# Side-chain replacements in a minibinder for a bacterial cupin

The target was a bacterial protein containing a cupin type-2 domain. Its binding site spanned a short helical segment, neighboring loops and several strands, and offered a mix of aromatic and charged side chains.

Target sequence: MEVVRLWEEEGVTVPEPYHRHIKIVLAPDKRNVAEITFSHVAIYPHGKTDYHSHDRPELIIVTAGRGKSICDGREIQVEPDMALWAKAGEKHQMINECDEMMKLLTVFTPAYRAEDLLGGILEAARKDS

Starting binder, a helical protein of 83 residues: MLEVRQLLGDVNQAIDHVFANEAVKKRPGAKKVKKSLRKELKKLFKEYDKVAASGSKKAEKKLLRKGRRLAKKVFREVKKLLQ

Here is the predicted structure of the unmutated complex.
Amino acid sequence: MEVVRLWEEEGVTVPEPYHRHIKIVLAPDKRNVAEITFSHVAIYPHGKTDYHSHDRPELIIVTAGRGKSICDGREIQVEPDMALWAKAGEKHQMINECDEMMKLLTVFTPAYRAEDLLGGILEAARKDS
Amino acid sequence: MLEVRQLLGDVNQAIDHVFANEAVKKRPGAKKVKKSLRKELKKLFKEYDKVAASGSKKAEKKLLRKGRRLAKKVFREVKKLLQ
């Protein structure tokens, strides 16, 4: 059994315009997990992700904060204890509309290598800065 | 104890954030300061285990204060680096 205490995990800060903190916790190149990529994401107050898709599905669980998800032009209000399933190719965006951190747990399957997932995230922020 | 681990996690995130800043990263001694702050934080993670096992509300409040002091120290140390 692999046990991880998320509060002890170090992460990476993604700069504006998609200012957030990301801990990639389980991945092929992180704790040798081949099946999934699991992350903790903290979006700063009134921050957002880019509007994007992946070539594989993503499970997103909201654990703190509130705001909205934009998916295919629809706005969905989100709050703690909600789960979202983004299908492969389905564009989506998470927007923190509160004065506190919005915290998400995210799972990709099949797994990305942590280095590849993070590289893509940082590149998107760089291109749009 | 939930408040304590959330605070310590926030300190961990703050260290990641402030030392990702290019102006901070360039300063002589920045890596050493970052490592020192993380070492202090790791001591508080270990203290968390003791406090959680004890069930003591007094010990919990004390640990919360230590976490807040460390959070303030992160800002002070970065300010020194930028001077």

All structures and effects on binding described here came from computation, not experiment. Each step altered the parent, meaning the best design so far.

## Step 1: Aspartate, arginine, asparagine and tyrosine in place of Asn12, Gln13, Asp16 and Arg38

In the binder's first helix, Asn12 hydrogen-bonded to the target's backbone at Glu8 and Glu9, Gln13 to its Tyr44, and Asp16 to its Gly11 and His21. Arg38, in the third helix, formed a salt bridge with target Glu10. Replacing all four was predicted to weaken binding greatly. No reliable pose emerged, and no single replacement could be blamed.

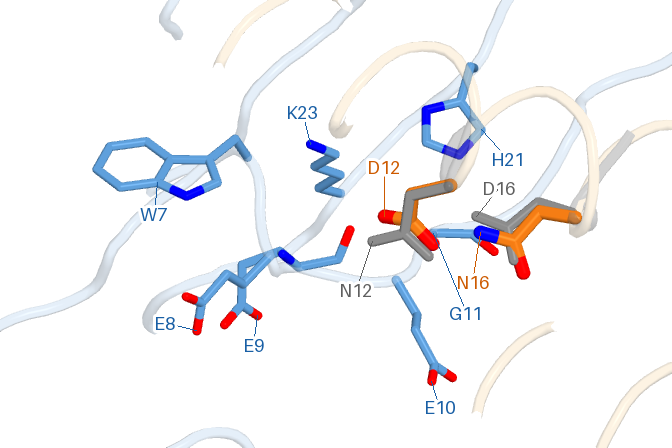
Aspartate in place of Asn12 and asparagine in place of Asp16, overlaid on the parent's pose near target Glu8 to Gly11 and His21, with old side chains gray, new ones orange and target residues blue. Dashes in these pictures mark polar contacts in a single prediction; the description keeps to bonds found in a majority of the models.

## Step 2: Leucine in place of Ala14

The binder's Ala14, in the first helix, had no persistent contact with the target. Leucine was predicted to be tolerated, with essentially no change. The larger side chain did not engage the target either, and the parent was kept.

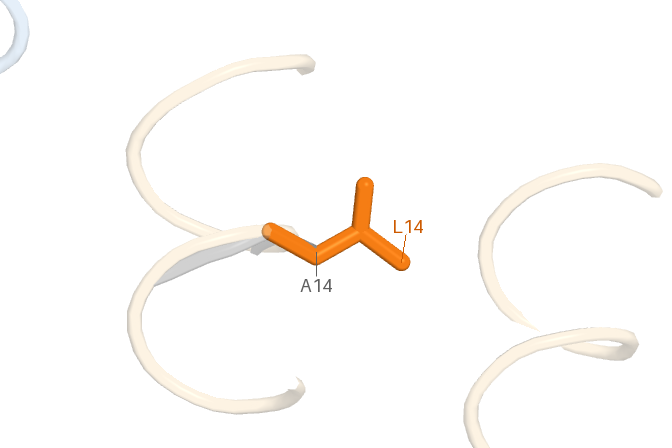
Leucine in place of Ala14, with no target residue near enough to draw.

## Step 3: Phenylalanine in place of Tyr48

Tyr48, in the binder's third helix, rested against target Trp7. The phenylalanine variant ranked worse and had no dependable pose. Only a hydroxyl group had been removed, and the parent's contacts did not explain its importance.

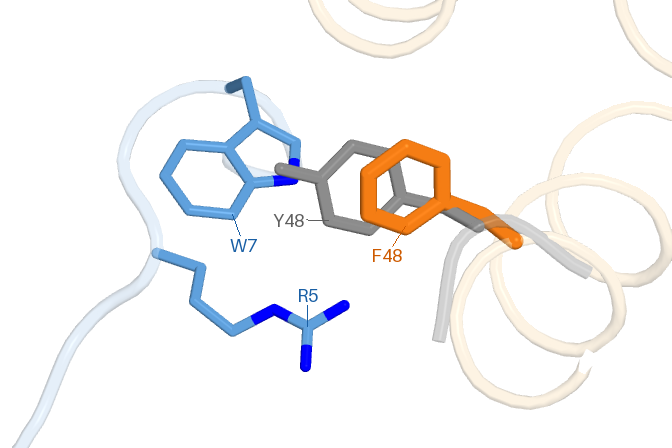
Phenylalanine in place of Tyr48, beside target Arg5 and Trp7.

## Step 4: Lysine, asparagine, tyrosine and histidine in place of Asn12, Gln13, His17 and Arg38

The binder's Asn12, Gln13 and Arg38 held the target's backbone, Tyr44 and Glu10, respectively, while His17 hydrogen-bonded through its own backbone to target Thr13. The combination was computed to be highly unfavorable. The binder's placement became uncertain, and the individual effects could not be separated.

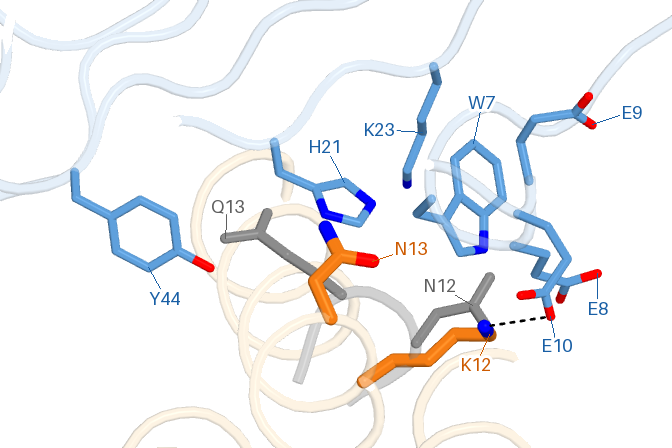
Lysine in place of Asn12 and asparagine in place of Gln13, near target Trp7 to Glu10, His21 and Tyr44.

## Step 5: Lysine in place of Asp16

The binder's Asp16 lay against target Gly11 and His21, hydrogen-bonding to the backbone of the former and to the latter, but was close to the like charge of target Glu10. Lysine was predicted to be very damaging, and no credible pose remained. A lysine side chain cannot accept hydrogen bonds, and that loss probably outweighed any relief of repulsion.

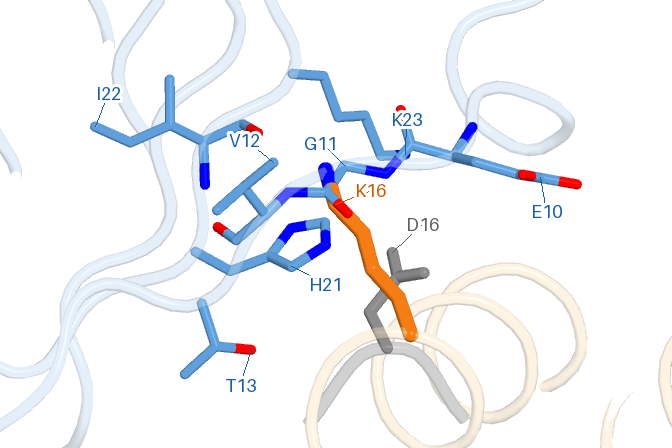
Lysine in place of Asp16, overlaid on the parent's pose near target Glu10, Gly11 and His21.

## Step 6: Lysine in place of Arg38

The binder's Arg38 leaned on target Glu10 and paired with its charge. With lysine, the design was predicted to bind far more weakly and could not be placed with confidence. Positive charge alone was apparently insufficient. Arginine's flat guanidinium group reaches farther and can engage both oxygens of a carboxylate.

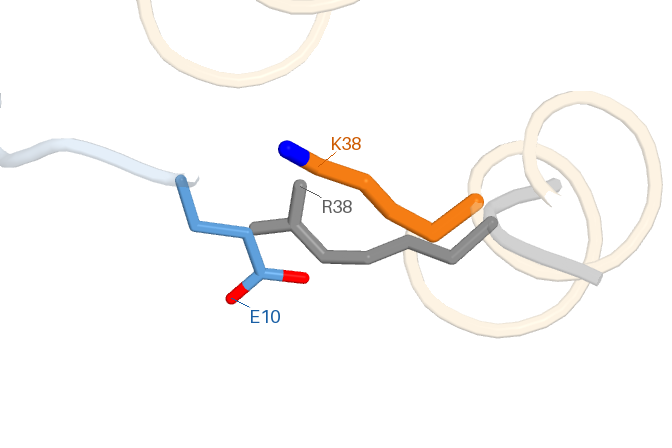
Lysine in place of Arg38, beside target Glu10.

## Step 7: Tryptophan in place of Arg5

Early in the binder's first helix, Arg5 lay against target Trp7. Tryptophan ranked far worse, leaving no trustworthy pose. A flexible, positive side chain can settle on an aromatic face, and a rigid indole may have been unable to fit the same space.

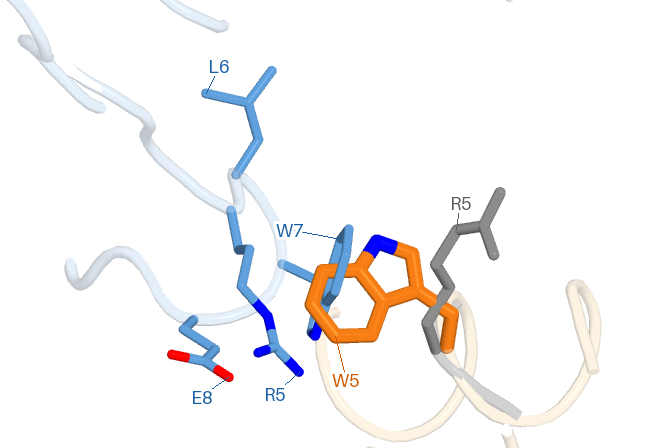
Tryptophan in place of binder Arg5, overlaid on the parent's pose near target Arg5 to Glu8.

## Step 8: Aspartate, glutamate, aspartate and lysine in place of Leu2, Gln13, Asn21 and Ala59

Of these binder residues, only Gln13 steadily touched the target, at His21 and Tyr44. Leu2 lay in the first helix, Asn21 in a loop and Ala59 in the fourth helix. Together the replacements were predicted to weaken binding severely, and the pose was unresolved. A charge at position 13 was a plausible cause, but it was not tested alone.

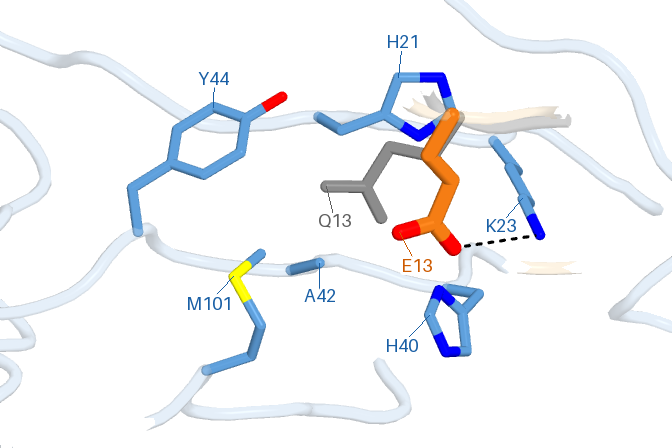
Glutamate in place of Gln13, near target His21, Lys23 and Tyr44.

## Step 9: Serine in place of Gln13

The binder's Gln13 rested on target His21 and hydrogen-bonded to target Tyr44. Serine was computed to be unfavorable. It touched and hydrogen-bonded to His21 but lost Tyr44, while binder His17 gained contacts with target Thr13 and His19. Serine may have been too small to fill this position, despite the new contacts. The starting design remained the parent.

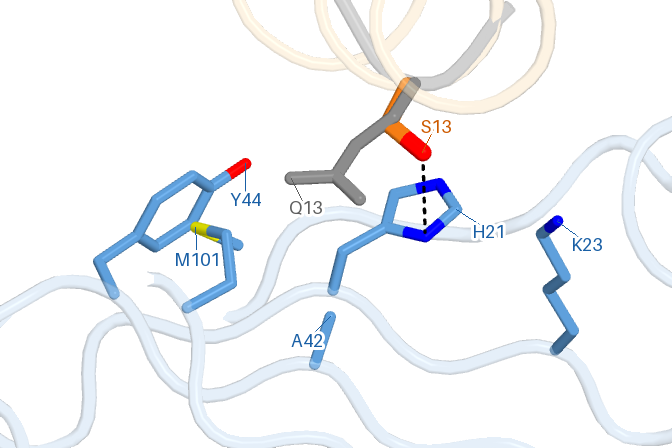
Serine in place of Gln13, near target His21, Lys23 and Tyr44.

## Step 10: Aspartate in place of His17

The binder's His17 held target Thr13 only through a backbone hydrogen bond. Aspartate was predicted to strengthen binding, and this variant became the parent. Asp17 hydrogen-bonded to target Thr13 and Tyr44. A short carboxylate is a good acceptor for hydroxyl groups like theirs, which probably explained the gain.

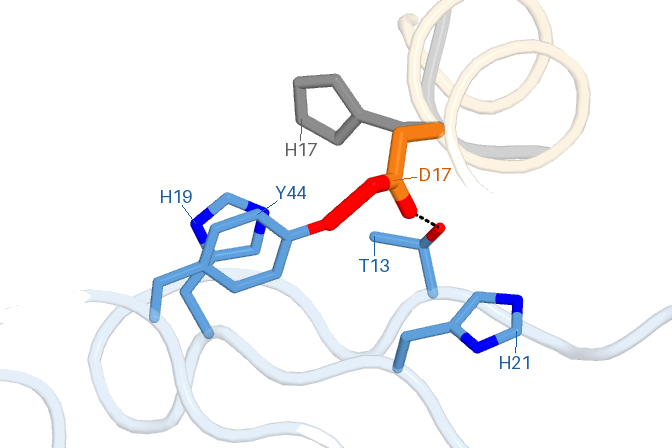
Aspartate in place of His17, among target Thr13, His19, His21 and Tyr44.

## Step 11: Methionine in place of Asp49

Asp49, in the binder's third helix, formed a salt bridge with target Arg5. The methionine variant was predicted to bind much more weakly. Met49 still lay against the arginine, but nonpolar contact was apparently a poor substitute for a complementary charge.

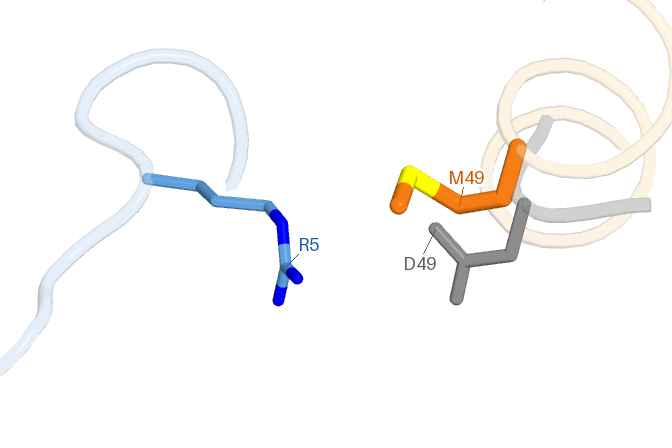
Methionine in place of Asp49, beside target Arg5.

## Step 12: Asparagine in place of Gln13

The binder's Gln13, the partner of target His21 and Tyr44, was shortened by one methylene group. This was predicted to be advantageous, and the variant became the parent. Asn13 stayed against His21 and hydrogen-bonded to target Lys23 instead of Tyr44. Binder Asp17 gained close contact with target Thr13 and His21, although binder Asp16 no longer nestled against target Gly11.

The shorter amide may have left room for Asp17 while filling more space than serine. Asparagine had also appeared in step 4, which showed how a group of replacements could conceal a useful one.

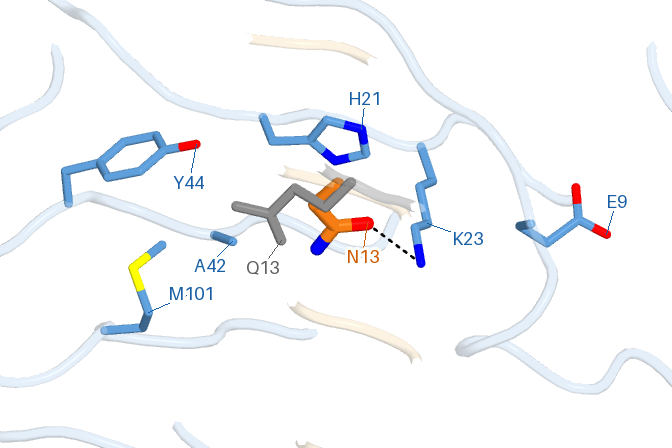
Asparagine in place of Gln13, near target His21, Lys23 and Tyr44.

## Step 13: Methionine, glutamate, glutamate and alanine in place of Gln6, Asp16, Asp17 and Asp49

The binder's Gln6 grazed target Lys103. Asp16 hydrogen-bonded to the target's Gly11 and His21, Asp17 to its Thr13 and Tyr44, and Asp49 paired with its Arg5. This set ranked far worse and gave no reliable pose. Removing the salt bridge or lengthening the acids could each have contributed.

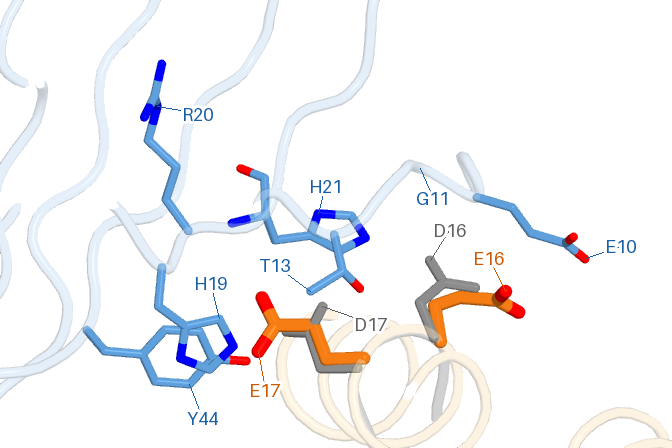
Glutamates in place of Asp16 and Asp17, overlaid on the parent's pose near target Gly11, Thr13, His21 and Tyr44.

## Step 14: Glutamine in place of Asp49

The binder's Asp49 still formed its salt bridge with target Arg5. Glutamine was predicted to weaken binding. It only brushed target Arg5 and Glu8. Taken with methionine, this suggested that the position needed a negative charge and that polarity alone was not enough.

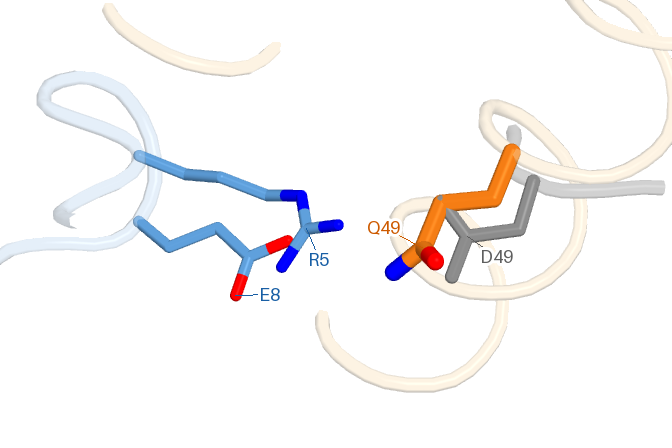
Glutamine in place of Asp49, near target Arg5 and Glu8.

## Step 15: Glutamate in place of Gln6

Gln6, in the binder's first helix, made only marginal contact with target Lys103. Glutamate was computed to be unfavorable. It made no lasting target contact, and binder Tyr48 lost its hold on target Trp7. A nearby opposite charge had not guaranteed a salt bridge, and the reason for the distant loss was unclear.

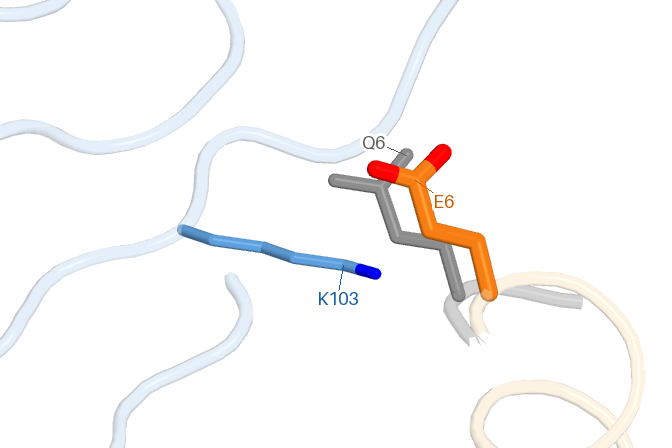
Glutamate in place of Gln6, near target Lys103.

## Step 16: Glutamate, isoleucine, leucine and isoleucine in place of Leu2, Asn13, Ala14 and Val74

The binder's Asn13 touched target His21 and hydrogen-bonded to target Lys23. Leu2, Ala14 and the fourth helix's Val74 had no sustained target contacts. The variant was predicted to bind more tightly and became the parent, carrying all four replacements.

Ile13 lay against His21 without the bond to Lys23, and the other three new residues remained out of steady contact. Binder Asp16 settled back against target Gly11, while binder Asp17 traded its contacts with target Thr13 and His21 for a hydrogen bond to target His19. A compact nonpolar side chain may have suited the His21 ring, but the gain could not be assigned to any one replacement.

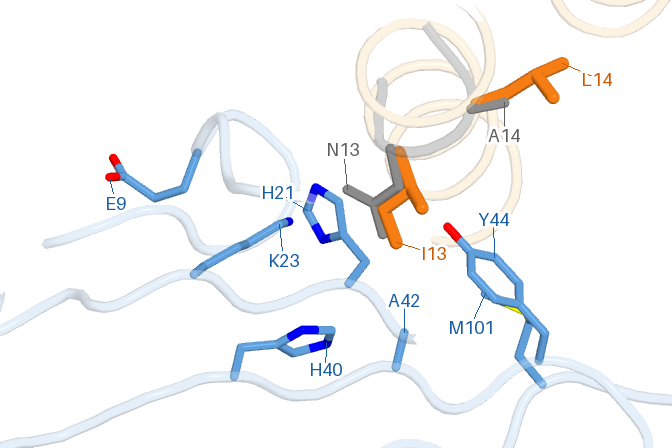
Isoleucine in place of Asn13 and leucine in place of Ala14, with target His21, Lys23, Tyr44 and Met101.

## Step 17: Phenylalanine in place of Arg38

The binder's Arg38 offered both close packing and a salt bridge to target Glu10. Phenylalanine was predicted to be severely damaging. Its ring scarcely reached Glu10, and binder Asp16 lost its packing against target Gly11. An uncharged ring could not pair with the carboxylate, the likely cause of the decline.

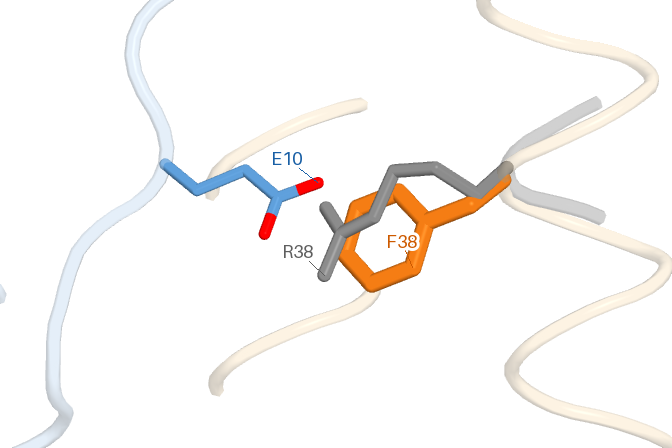
Phenylalanine in place of Arg38, beside target Glu10.

## Step 18: Histidine in place of Asp17

The binder's Asp17 hydrogen-bonded to target His19 and Tyr44 and lay against the latter. Restoring histidine ranked worse, so the parent stood. His17 still touched Tyr44 but hydrogen-bonded only through its backbone, to target Thr13. As in step 10, the carboxylate seemed the better partner for this polar patch.

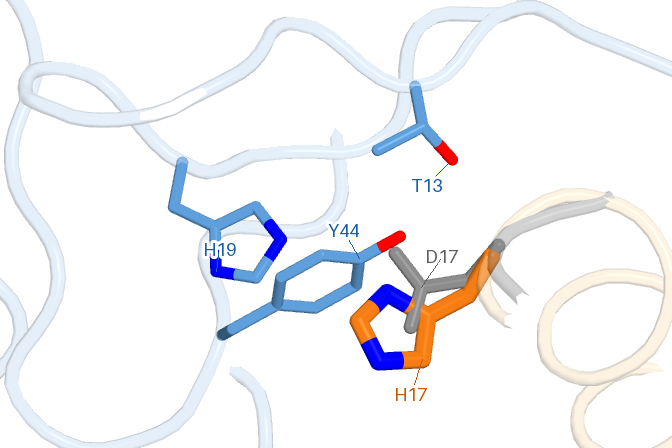
Histidine in place of Asp17, near target Thr13, His19 and Tyr44.

## The resulting design

The best design came from step 16: MEEVRQLLGDVNILIDDVFANEAVKKRPGAKKVKKSLRKELKKLFKEYDKVAASGSKKAEKKLLRKGRRLAKKIFREVKKLLQ

It carried Glu2, Ile13, Leu14, Asp17 and Ile74. It ranked far better than the starting design, and its interface was predicted with confidence.

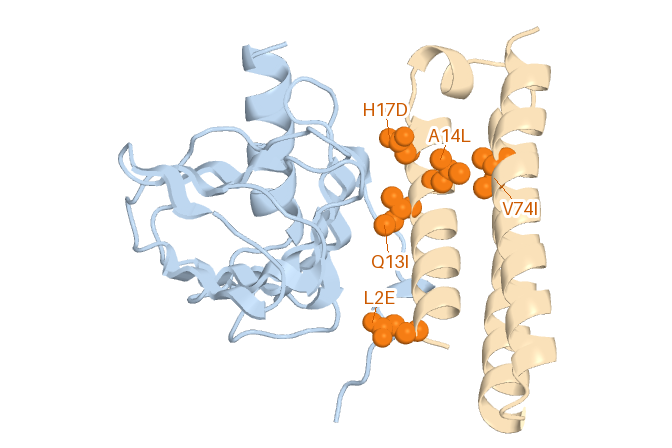
The final complex, with the target pale blue, the binder pale orange and side chains that differ from the start as orange spheres.

## What the predictions favored at this site

The modelled interface rested on the binder's first and third helices. In the first, the predictions favored aspartate at 16 for target Gly11 and His21, and aspartate at 17 for target His19 and Tyr44. Position 13 suited a medium-sized residue against target His21, either asparagine or, alongside other replacements, isoleucine. Arginine at 5 covered target Trp7, and glutamine at 6 ultimately hydrogen-bonded to target Lys103.

In the third helix, they favored arginine at 38 for target Glu10, aspartate at 49 for target Arg5, and tyrosine at 48, although its contact with target Trp7 did not persist. Other binder residues contributed contacts but were never varied alone: Asp10 paired with target Lys103, Asn12 bonded to the target's backbone from Trp7 to Glu9, Ala20 touched target Thr13, and Phe45 lay on target Trp7 and Glu8.

The predictions argued against neutral residues at 38 or 49, tryptophan at 5, glutamate at 6, serine at 13, lysine at 16 and histidine at 17. Even the conservative choices of lysine at 38 and phenylalanine at 48 were computed to be unfavorable, suggesting that this site required the right reach and shape as well as the right charge.